# A nanobody against a Halarcobacter methyltransferase

A glutamate on one of the target's helices meets two neighbouring binder residues at once, pairing with an arginine while a tyrosine lies against it. The target is a class I SAM-dependent methyltransferase from Halarcobacter sp., and the binder is a 123-residue nanobody.

Target sequence: METLNHKFYYNSYLKYGISAKGVHWQSKKSQYIRFEVLTSFLEKIENHTLLDLGCGFAEYLNYLEINKITCKKYIGIDCEEFMIETAKKRYPNNRFLKANILEDDLEKVDYVICSGGYNLMNKVEFINAIENSFKIVKKGLIFNFLTKNNLHKLTIEEILKYSRNFTNKIDLNTNYLQNDATIYLKK

Starting nanobody: QVKLEESGGGSVQAGGSLRLSCAASGHISSKSTMGWFRQVPGKEREGVARITRRYGTTWYADSVRDRFTISQDNAKNTVYLQMNSLKLEDTAIYYCTLRTGPGYSDESSVAVWGQGTQVTVSS

Predicted structure:
């Protein structure tokens, strides 16, 4: 299904290519700050499989490489074919799959990391994506999102309330960028 | 050379509270993670809580979640562990730890250990 999400990201790709602007991040610096915060929730990463949900051009994998962080297995997924094709060219020895967390059955992994992958989702899609992502993790789900100027229209408090239906082990960080939050849902 | 000095240990009745402090001396990277491990004699060390220096990301062991709170004062190079609703099983030697790499590793990645401070919880 071609969605508003597809048209939005593809037009951005045509304009900016592989860059922070091409995936609608404010800058490469803020993108990497988000990666640092997401990664700080992980435990014993060298023993675990990571699924990078909404991986885009696989910039999180670049973050891991330049910081010499090695996981047991990295899997990148994105619903946009052009993102997956680009990621495969960039990292030919890593696994990338075209998939949609809202519609597809995905293999279980230790952790799901989602940096910005929920940002263009409405309220229902956002909640369903969190639930579906949490169903496939053995250890936990770490995701960030915009707290203002977003399509989901949810407050942090509302997201935490819905998340408590899945787990009581919830951690939050709002101390790294304005209008950005990271939530860890632990199994 | 970084050194860690713990304080605040002691004896308390079950249900009570203690606050541990750990001051670090020397140069500490902004990417460092400080935290606490504990050890019951005869058992392996276990992680209790950690906090990243730069962005304040916290982590807690399941056994202490919602009872213990880790915090930091970066101006003093100090981390605190507020331990509430203490249980008999919280009796252990508590070690302050420093890790200079990313905040995702286990005990083997700890670069500096404190001397340890005894916490004893009695009924």
């Amino acid at each position: 299904m071609e969605t508003l999400n597809h048209k939005f990201y593809y037009n951005s790709y045509l304009k900016y290519g592989i860059s922070a602007k091409g995936v609608h991040w404010q800058s490469k610096k803020s993108q990497y700050i988000r990666f640092e915060v997401l990664t700080s929730f992980l435990e014993k990463i060298e023993n675990h499989t990571l699924l990078d949900l909404g991986c885009g051009f696989a910039e999180y994998l670049n973050y891991l490489e330049i910081n010499k962080i090695t996981c047991k297995k990295y899997i990148g997924i994105d619903c946009e074919e052009f993102m997956i094709e680009t990621a495969k060219k960039r990292y030919p020895n890593n696994r990338f799959l075209k998939a949609n967390i809202l519609e597809d059955d995905l293999e279980k992994v230790d952790y799901v990391i989602c940096s910005g992958g929920y940002n263009l989702m409405n309220k229902v899609e956002f909640i369903n994506a969190i639930e579906n992502s949490f169903k496939i993790v053995k250890k936990g789900l770490i995701f960030n999102f915009l707290t203002k100027n977003n399509l989901h229209k949810l407050t942090i408090e509302e997201i935490l309330k819905y998340s408590r239906n899945f787990t009581n082990k919830i951690d939050l960080n709002t101390n790294y960028l304005q209008n950005d939050a990271t939530i860890y849902l632990k199994k | 050379q970084v050194k860690l000095e713990e304080s605040g240990g002691g004896s308390v009745q079950a249900g009570g509270s203690l606050r541990l402090s750990c001051a670090a001396s020397g140069h500490i990277s902004s990417k460092s993670t400080m935290g606490w491990f504990r050890q019951v004699p005869g058992k392996e060390r276990e992680g209790v809580a950690r906090i990243t220096r730069r962005y304040g990301t916290t982590w807690y062991a399941d056994s202490v979640r919602d009872r213990f709170t880790i915090s930091q004062d970066n101006a003093k190079n100090t981390v605190y562990l507020q331990m509430n609703s203490l249980k008999l099983e919280d009796t252990a030697i508590y070690y302050c730890t420093l890790r200079t790499g990313p905040g995702y590793s286990d005990e083997s990645s700890v670069a500096v250990w404190g001397q340890g401070t005894q916490v004893t919880v009695s009924s």

All structures and outcomes here are computed predictions, and real binding may differ. Numbering runs sequentially along each chain, without an antibody scheme. Each variant is made from, and compared with, the working design, meaning the best so far.

At the start, the nanobody's CDR2 loop covers the helix bearing that glutamate, Glu36. CDR3 lies along the target's Leu42 to Glu46 and reaches Ile69. The binder's framework residues Asp62 and Arg65 form salt bridges with nearby target strands.

## The CDR3 flank and the helix under CDR2

The first mutation is D106E. The binder's Asp106 rests against the target's Lys44, near the like charge of Glu46. My read of the prediction is that affinity probably does not change. Glu106 keeps both neighbours, so the extra methylene presumably leaves any repulsion in place. Asp106 stays.

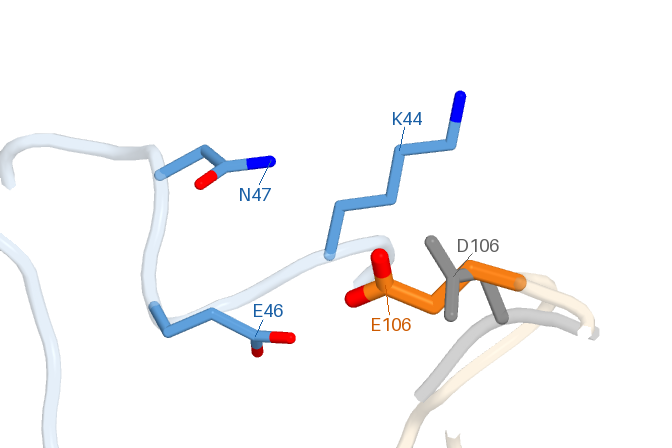
D106E is shown with the old side chain in gray, the new one in orange, and target residues Lys44, Glu46 and Asn47 in blue. Dashes in these pictures mark polar contacts in a single prediction; only those that persist from model to model count as bonds in the text.

Y55S and T58Y come together in CDR2. Tyr55 lies against the target's Ile33, Glu36, Val37 and Tyr176 and makes a backbone hydrogen bond to Asn173, while the binder's Thr58 only grazes target Phe41 and Asp171. With this pair, the binder likely ranks far below the working design. No reliable bound arrangement emerges. Losing the ring at 55 is a plausible cause, though the two mutations are not separated.

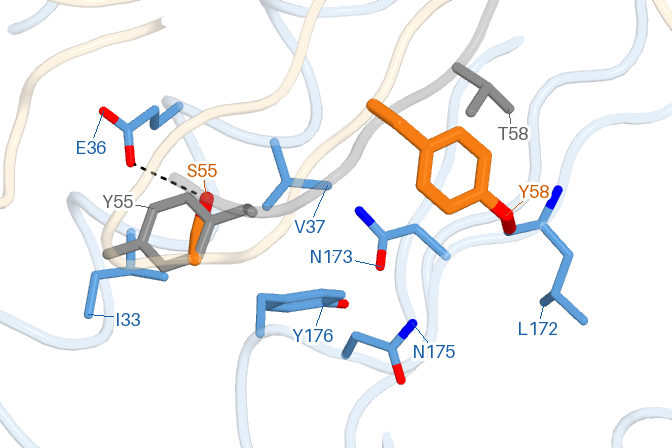
Y55S and T58Y are shown with target residues including Ile33, Glu36, Val37, Asn173 and Tyr176.

T52Q lengthens a CDR2 threonine that just brushes the target's Ser40. Relative to the working design, predicted binding deteriorates. Gln52 gains a hydrogen bond to target Glu36, so the contacts do not explain the loss. Perhaps one bond cannot repay the cost of immobilizing and desolvating a flexible amide.

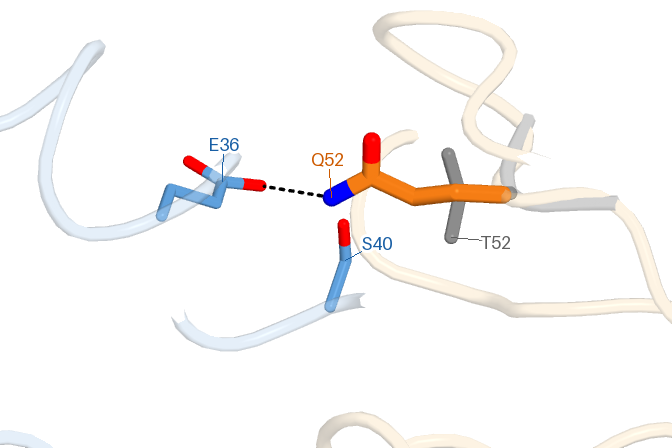
T52Q is shown beside the target's Glu36 and Ser40.

The next variant combines Y104L with D106E. In CDR3, Tyr104 leans on the target's Leu42 and Ile45, and Asp106 on the target's Lys44. Following these mutations, the binder is expected to hold about as tightly as the working design. Leu104 only skims target Glu46, and Glu106 behaves like the aspartate, suggesting that the tyrosine's packing contributes little in this setting. Neither mutation is kept.

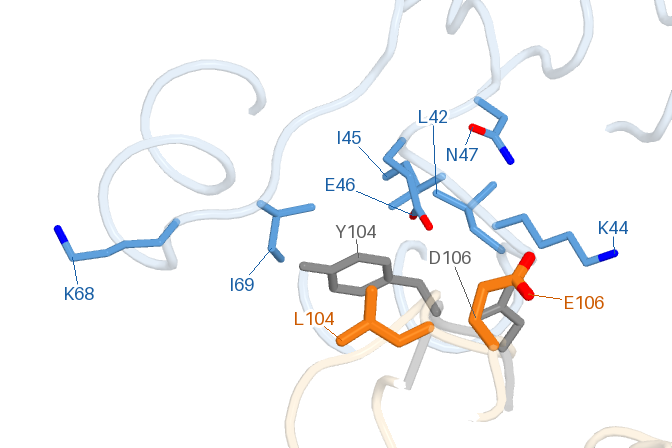
Y104L and D106E are shown with target residues including Leu42, Lys44, Ile45, Glu46 and Ile69.

T57L and Y104W alter both loops. Thr57 hydrogen-bonds to the target's Ser40 and Asn173 and sits against Ser40 and Phe41; Tyr104 contacts target Leu42 and Ile45. The predicted effect on binding is a large reduction. The variant cannot be placed on the target with confidence. Leucine lacks threonine's hydroxyl and needs more room, which could disrupt a snug polar site, but the bulky tryptophan may also contribute.

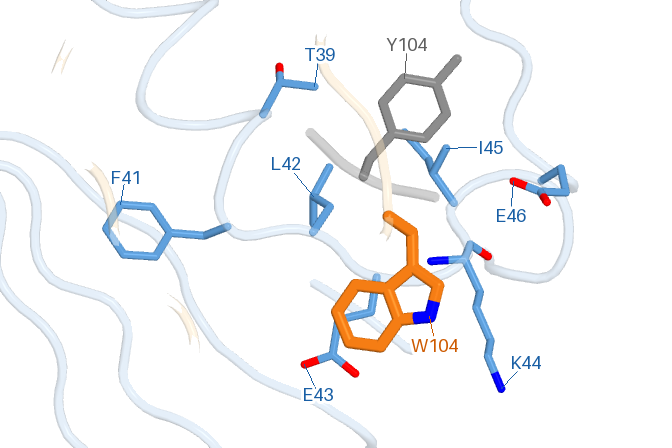
Y104W, with the variant laid onto the earlier design's pose, is shown near target Thr39 and Phe41 through Glu46.

Y104M alone replaces the ring touching target Leu42 and Ile45 with a flexible thioether chain. Introducing it is predicted to leave binding intact. Met104 finds no lasting contact, again suggesting that this design depends little on that side chain. The working design keeps Tyr104.

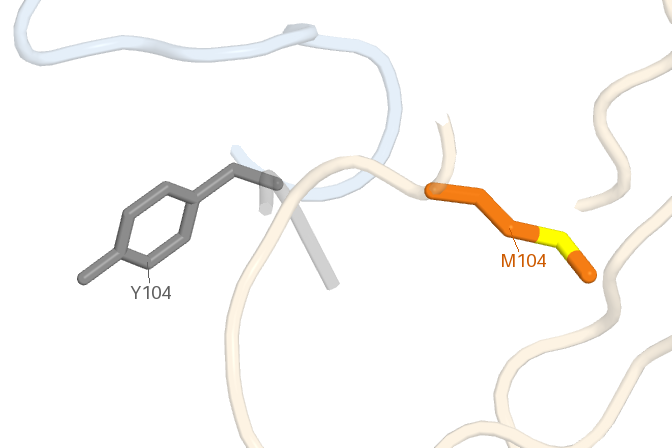
Y104M is shown with the old binder laid onto the new pose and no target residue close enough to draw.

R54Y and G56Y put two more rings into CDR2. Arg54 forms the salt bridge with target Glu36, and Gly56 lightly touches target Asn173. I read the prediction as a probable large loss of affinity. No dependable model of the complex results. Tyrosine cannot replace arginine's charge, and a ring in place of glycine may crowd or strain the loop; either could be responsible.

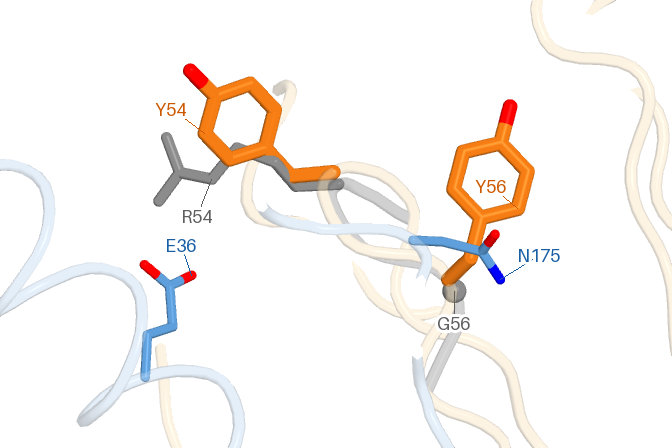
R54Y and G56Y are shown with the target's Glu36 and Asn175.

## Around the target's Glu46, Lys68 and Val37

G101R and D106S both fall in CDR3. Gly101 has no consistent partner, while Asp106 lies against target Lys44 and near Glu46. With these mutations, the binder likely ranks above the working design. Arg101 hydrogen-bonds to the backbone of target Lys68, and Ser106 only brushes its two neighbours. The rest of the loop engages further: Gly103 makes a backbone-to-backbone hydrogen bond with target Ile45, and Tyr104 gains packing against target Glu46 and a bond to the Thr70 backbone. The new anchor, relief of charge repulsion, or both may let the loop settle. This variant becomes the working design.

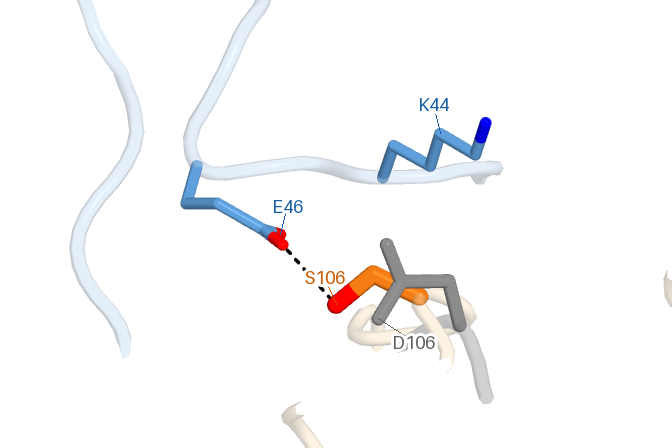
D106S is shown beside the target's Lys44 and Glu46.

Y55R is paired with S106L. Tyr55 occupies the target patch formed by Ile33, Glu36, Val37 and Tyr176, whereas Ser106 hardly meets target Lys44 and Glu46. Relative to the working design, computed binding deteriorates sharply, and the binder's placement becomes uncertain. Arginine might seem suited to Glu36, but the rest of that patch is largely nonpolar and probably prefers a ring. The leucine's share is unknown.

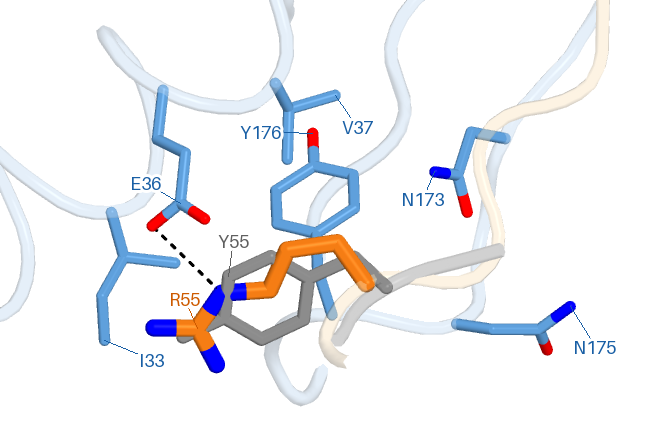
Y55R is shown with target residues including Ile33, Glu36, Val37 and Tyr176.

R54H and Y104M change the arginine paired with target Glu36 and the tyrosine that now contacts target Ile45, Glu46, Ile69 and Thr70. Following this pair, the binder is expected to hold far less tightly. No trustworthy pose is available to inspect. Histidine is shorter than arginine and mostly neutral, so the salt bridge is probably lost. Y104M was tolerated earlier, but Tyr104 has since gained contacts, so both mutations remain suspects.

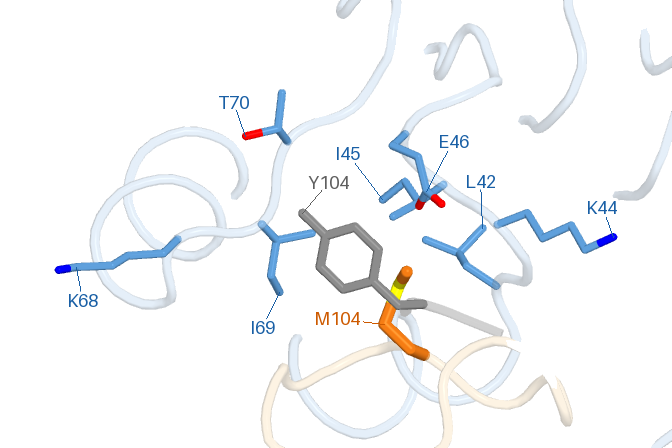
Y104M is shown with target residues including Ile45, Glu46, Ile69 and Thr70.

Y55E and T58I replace the ring on the target's Val37 patch and a threonine that grazes target Phe41. The modelled effect on binding is a large reduction, with no well-defined complex. A carboxylate at 55 would face nonpolar side chains and the like charge of target Glu36. That is a likely mismatch, although Ile58 is not tested separately.

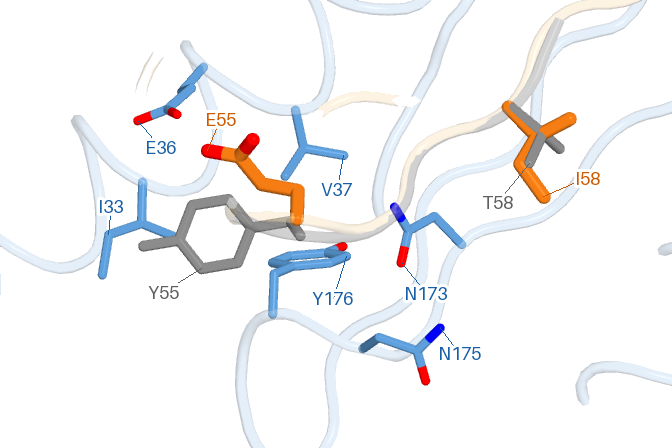
Y55E and T58I, with the variant laid onto the earlier design's pose, are shown near target Ile33, Glu36, Val37 and Tyr176.

Y55N and S106G shrink the same tyrosine and the serine lightly touching target Lys44 and Glu46. Introducing them is predicted to lower binding. Asn55 keeps the backbone bond to target Asn173, touches Val37 and hydrogen-bonds to Glu36, but no longer reaches Ile33 or Tyr176. Target Ser40 trades its bond with the binder's Thr57 for one with Thr52, and Gly106 just skims target Lys44. The new polar contacts seem a poor substitute for the ring, though glycine could also loosen CDR3.

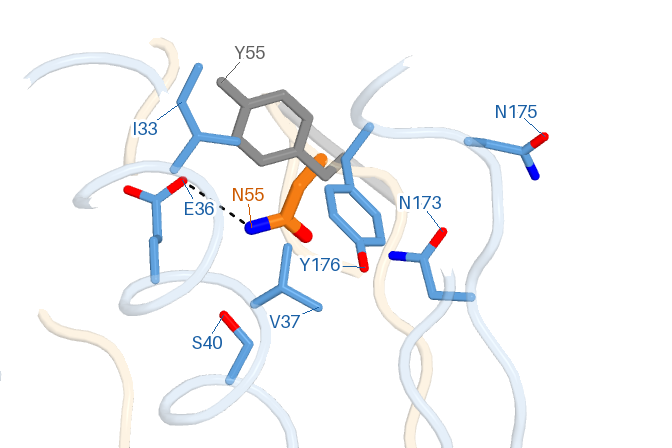
Y55N is shown with target residues including Ile33, Glu36, Val37, Ser40 and Asn173.

## The rim near Asp171 and the neighbouring helix

T58R and T100R place arginines at two peripheral positions. Thr58 grazes target Phe41, and Thr100 in CDR3 has no stable target contact. My read is a probable gain in predicted affinity. Arg58 only brushes target Phe41 and Asp171, and Arg100 finds no regular partner, but the binder's Pro102 now rests on target Thr39 and Ser40. The arginines' own contacts do not explain the gain, which may reflect loop shape or longer-range attraction to acidic residues. Both are carried forward.

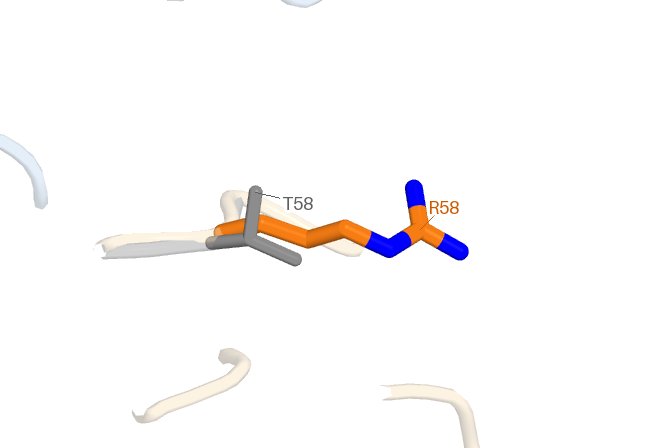
T58R is shown with no target residue near enough to draw.

Y55A removes the ring that lies on target Ile33, Glu36, Val37 and Tyr176. With this single mutation, the binder likely ranks below the working design. Ala55 retains only the backbone bond to target Asn173. The binder's Arg50 gains a bond to the target's Ser40 backbone and Arg54 leans on target Glu36, while Thr57 loses its bond to Ser40. Here the tyrosine side chain is isolated, and its broad packing is the likely source of its value.

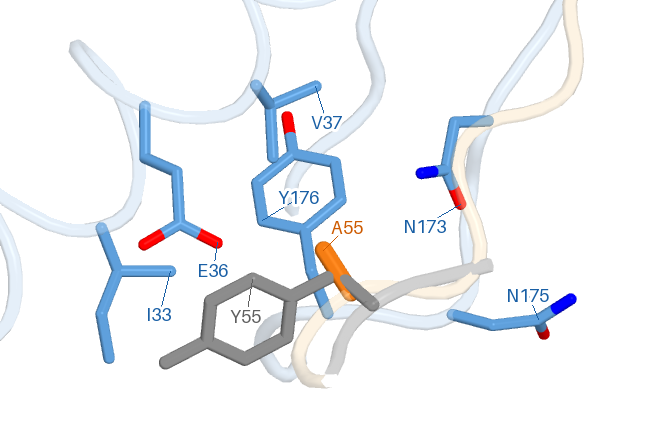
Y55A is shown with target residues including Ile33, Glu36, Val37, Asn173 and Tyr176.

R58Y exchanges the arginine that skims target Phe41 and Asp171. Relative to the working design, predicted binding is essentially unchanged. Tyr58 lies against target Asp171 and bonds to the Leu172 backbone, while the binder's Thr57 loses its bond to target Ser40. These changes may cancel, and a positive charge at 58 appears dispensable. Arg58 stays.

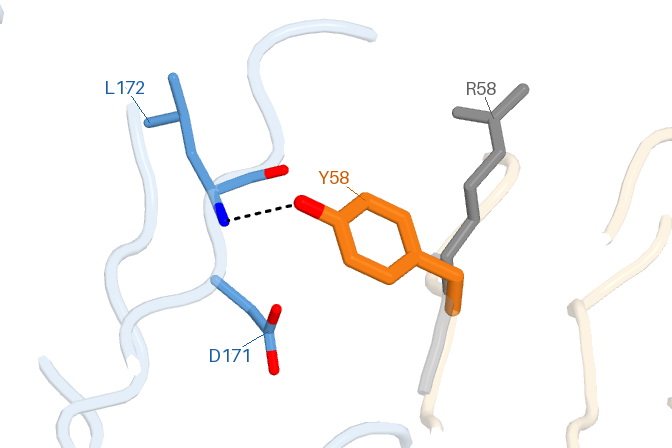
R58Y is shown beside the target's Asp171 and Leu172.

R58T and R100P replace both added arginines, the first in faint contact with target Phe41 and Asp171, the second without a steady partner. Following these mutations, the binder is expected to bind much less tightly. Contacts at the mutated positions are unchanged, but Pro102 comes away from target Thr39 and Ile69, and Gly103 loses a backbone bond with target Lys44. Proline restricts the backbone and may distort CDR3. Earlier working designs tolerated Thr58, which supports that inference without proving it.

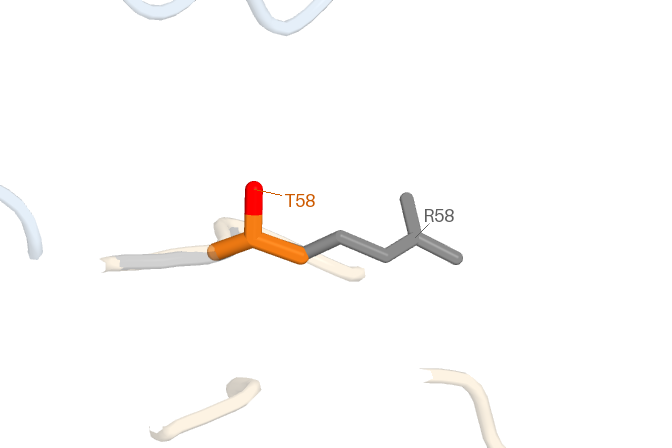
R58T is shown with no target residue within drawing distance.

## Beside the target's Glu36 and Glu46

T52Y puts a ring where threonine makes only glancing contact with target Ser40. The predicted effect on binding, judged against the working design, is an improvement. Tyr52 hydrogen-bonds to target Glu36 and lies against both Glu36 and Ser40. Glutamine also bonded to Glu36, in an earlier background, yet fared worse, so the rigid ring's packing probably makes the difference. T52Y joins the working design.

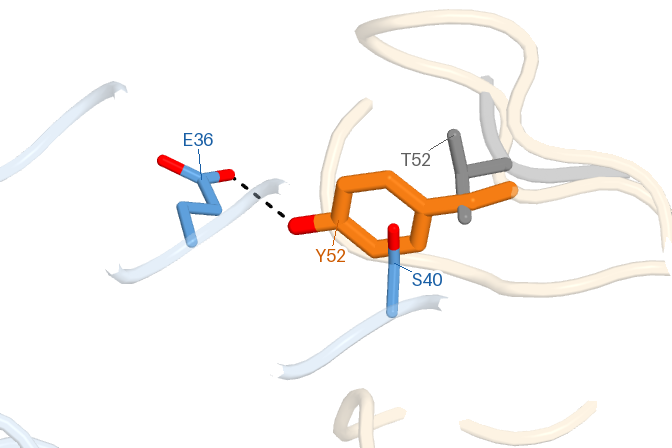
T52Y is shown beside the target's Glu36 and Ser40.

Y104K replaces the tyrosine that rests on target Ile45, Glu46 and Ile69 and bonds to the Thr70 backbone. Introducing it is predicted to lower binding. Lys104 merely brushes target Lys44, Ile45 and Glu46, forming no salt bridge. Leucine and methionine were tolerated before CDR3 gained its extra contacts, so the ring may matter more now, or lysine may suit the two isoleucines poorly. Tyr104 is retained.

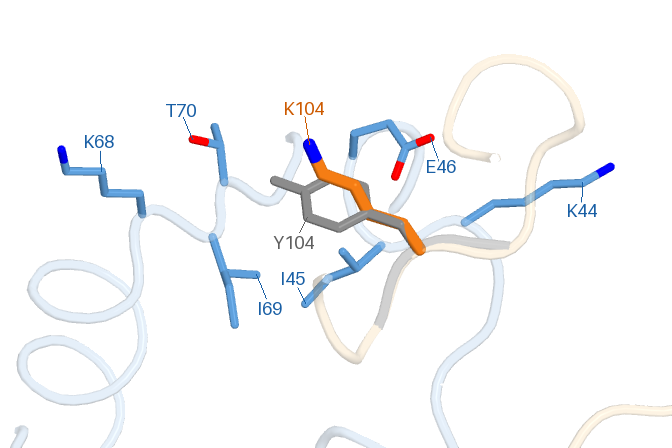
Y104K is shown with target Lys44, Ile45, Glu46, Lys68, Ile69 and Thr70.

## The whole interface

The best design carries T52Y, T58R, T100R, G101R and D106S. It is predicted to bind far better than the starting nanobody, and its interface is modelled with confidence.

Final nanobody: QVKLEESGGGSVQAGGSLRLSCAASGHISSKSTMGWFRQVPGKEREGVARIYRRYGTRWYADSVRDRFTISQDNAKNTVYLQMNSLKLEDTAIYYCTLRRRPGYSSESSVAVWGQGTQVTVSS

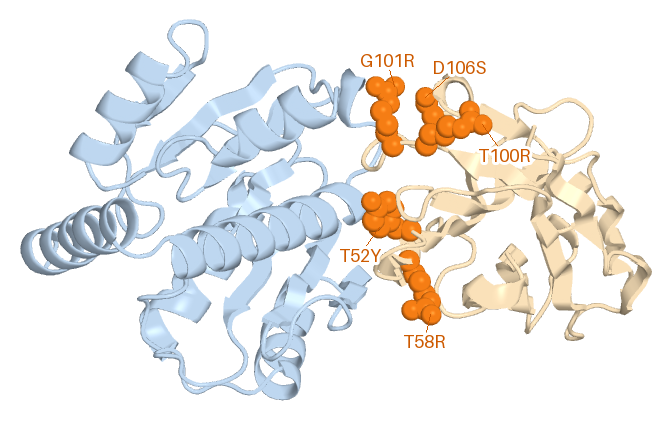
The whole final complex is shown with the target in pale blue, the binder in pale orange, and side chains that differ from the start as orange spheres.

The predictions favor a CDR2 that surrounds the target's Glu36, with tyrosine at 52 for packing and a hydrogen bond, arginine at 54 for the salt bridge, and tyrosine at 55 to cover the adjoining nonpolar patch. A small hydroxyl-bearing residue at 57 appears to suit target Ser40 and Asn173, while position 58 accepts arginine or tyrosine. The binder's Arg50, Trp59, Asp62 and Arg65 also make contacts, but their importance is untested.

In CDR3, the predictions favor a loop that bonds to the target's backbone through Arg101, Gly103, Tyr104 and Ser105, with Pro102 and the Tyr104 ring supplying packing. Neutral Ser106 ends up hydrogen-bonded to target Glu46, where an acidic residue faced a like charge. The variants predicted to fare worse are those that replace Tyr55, put glutamine at 52 or put lysine at 104. Losing Arg54, adding bulk at 56 or 57, and placing proline at 100 also look worth avoiding, though each is seen only alongside another mutation.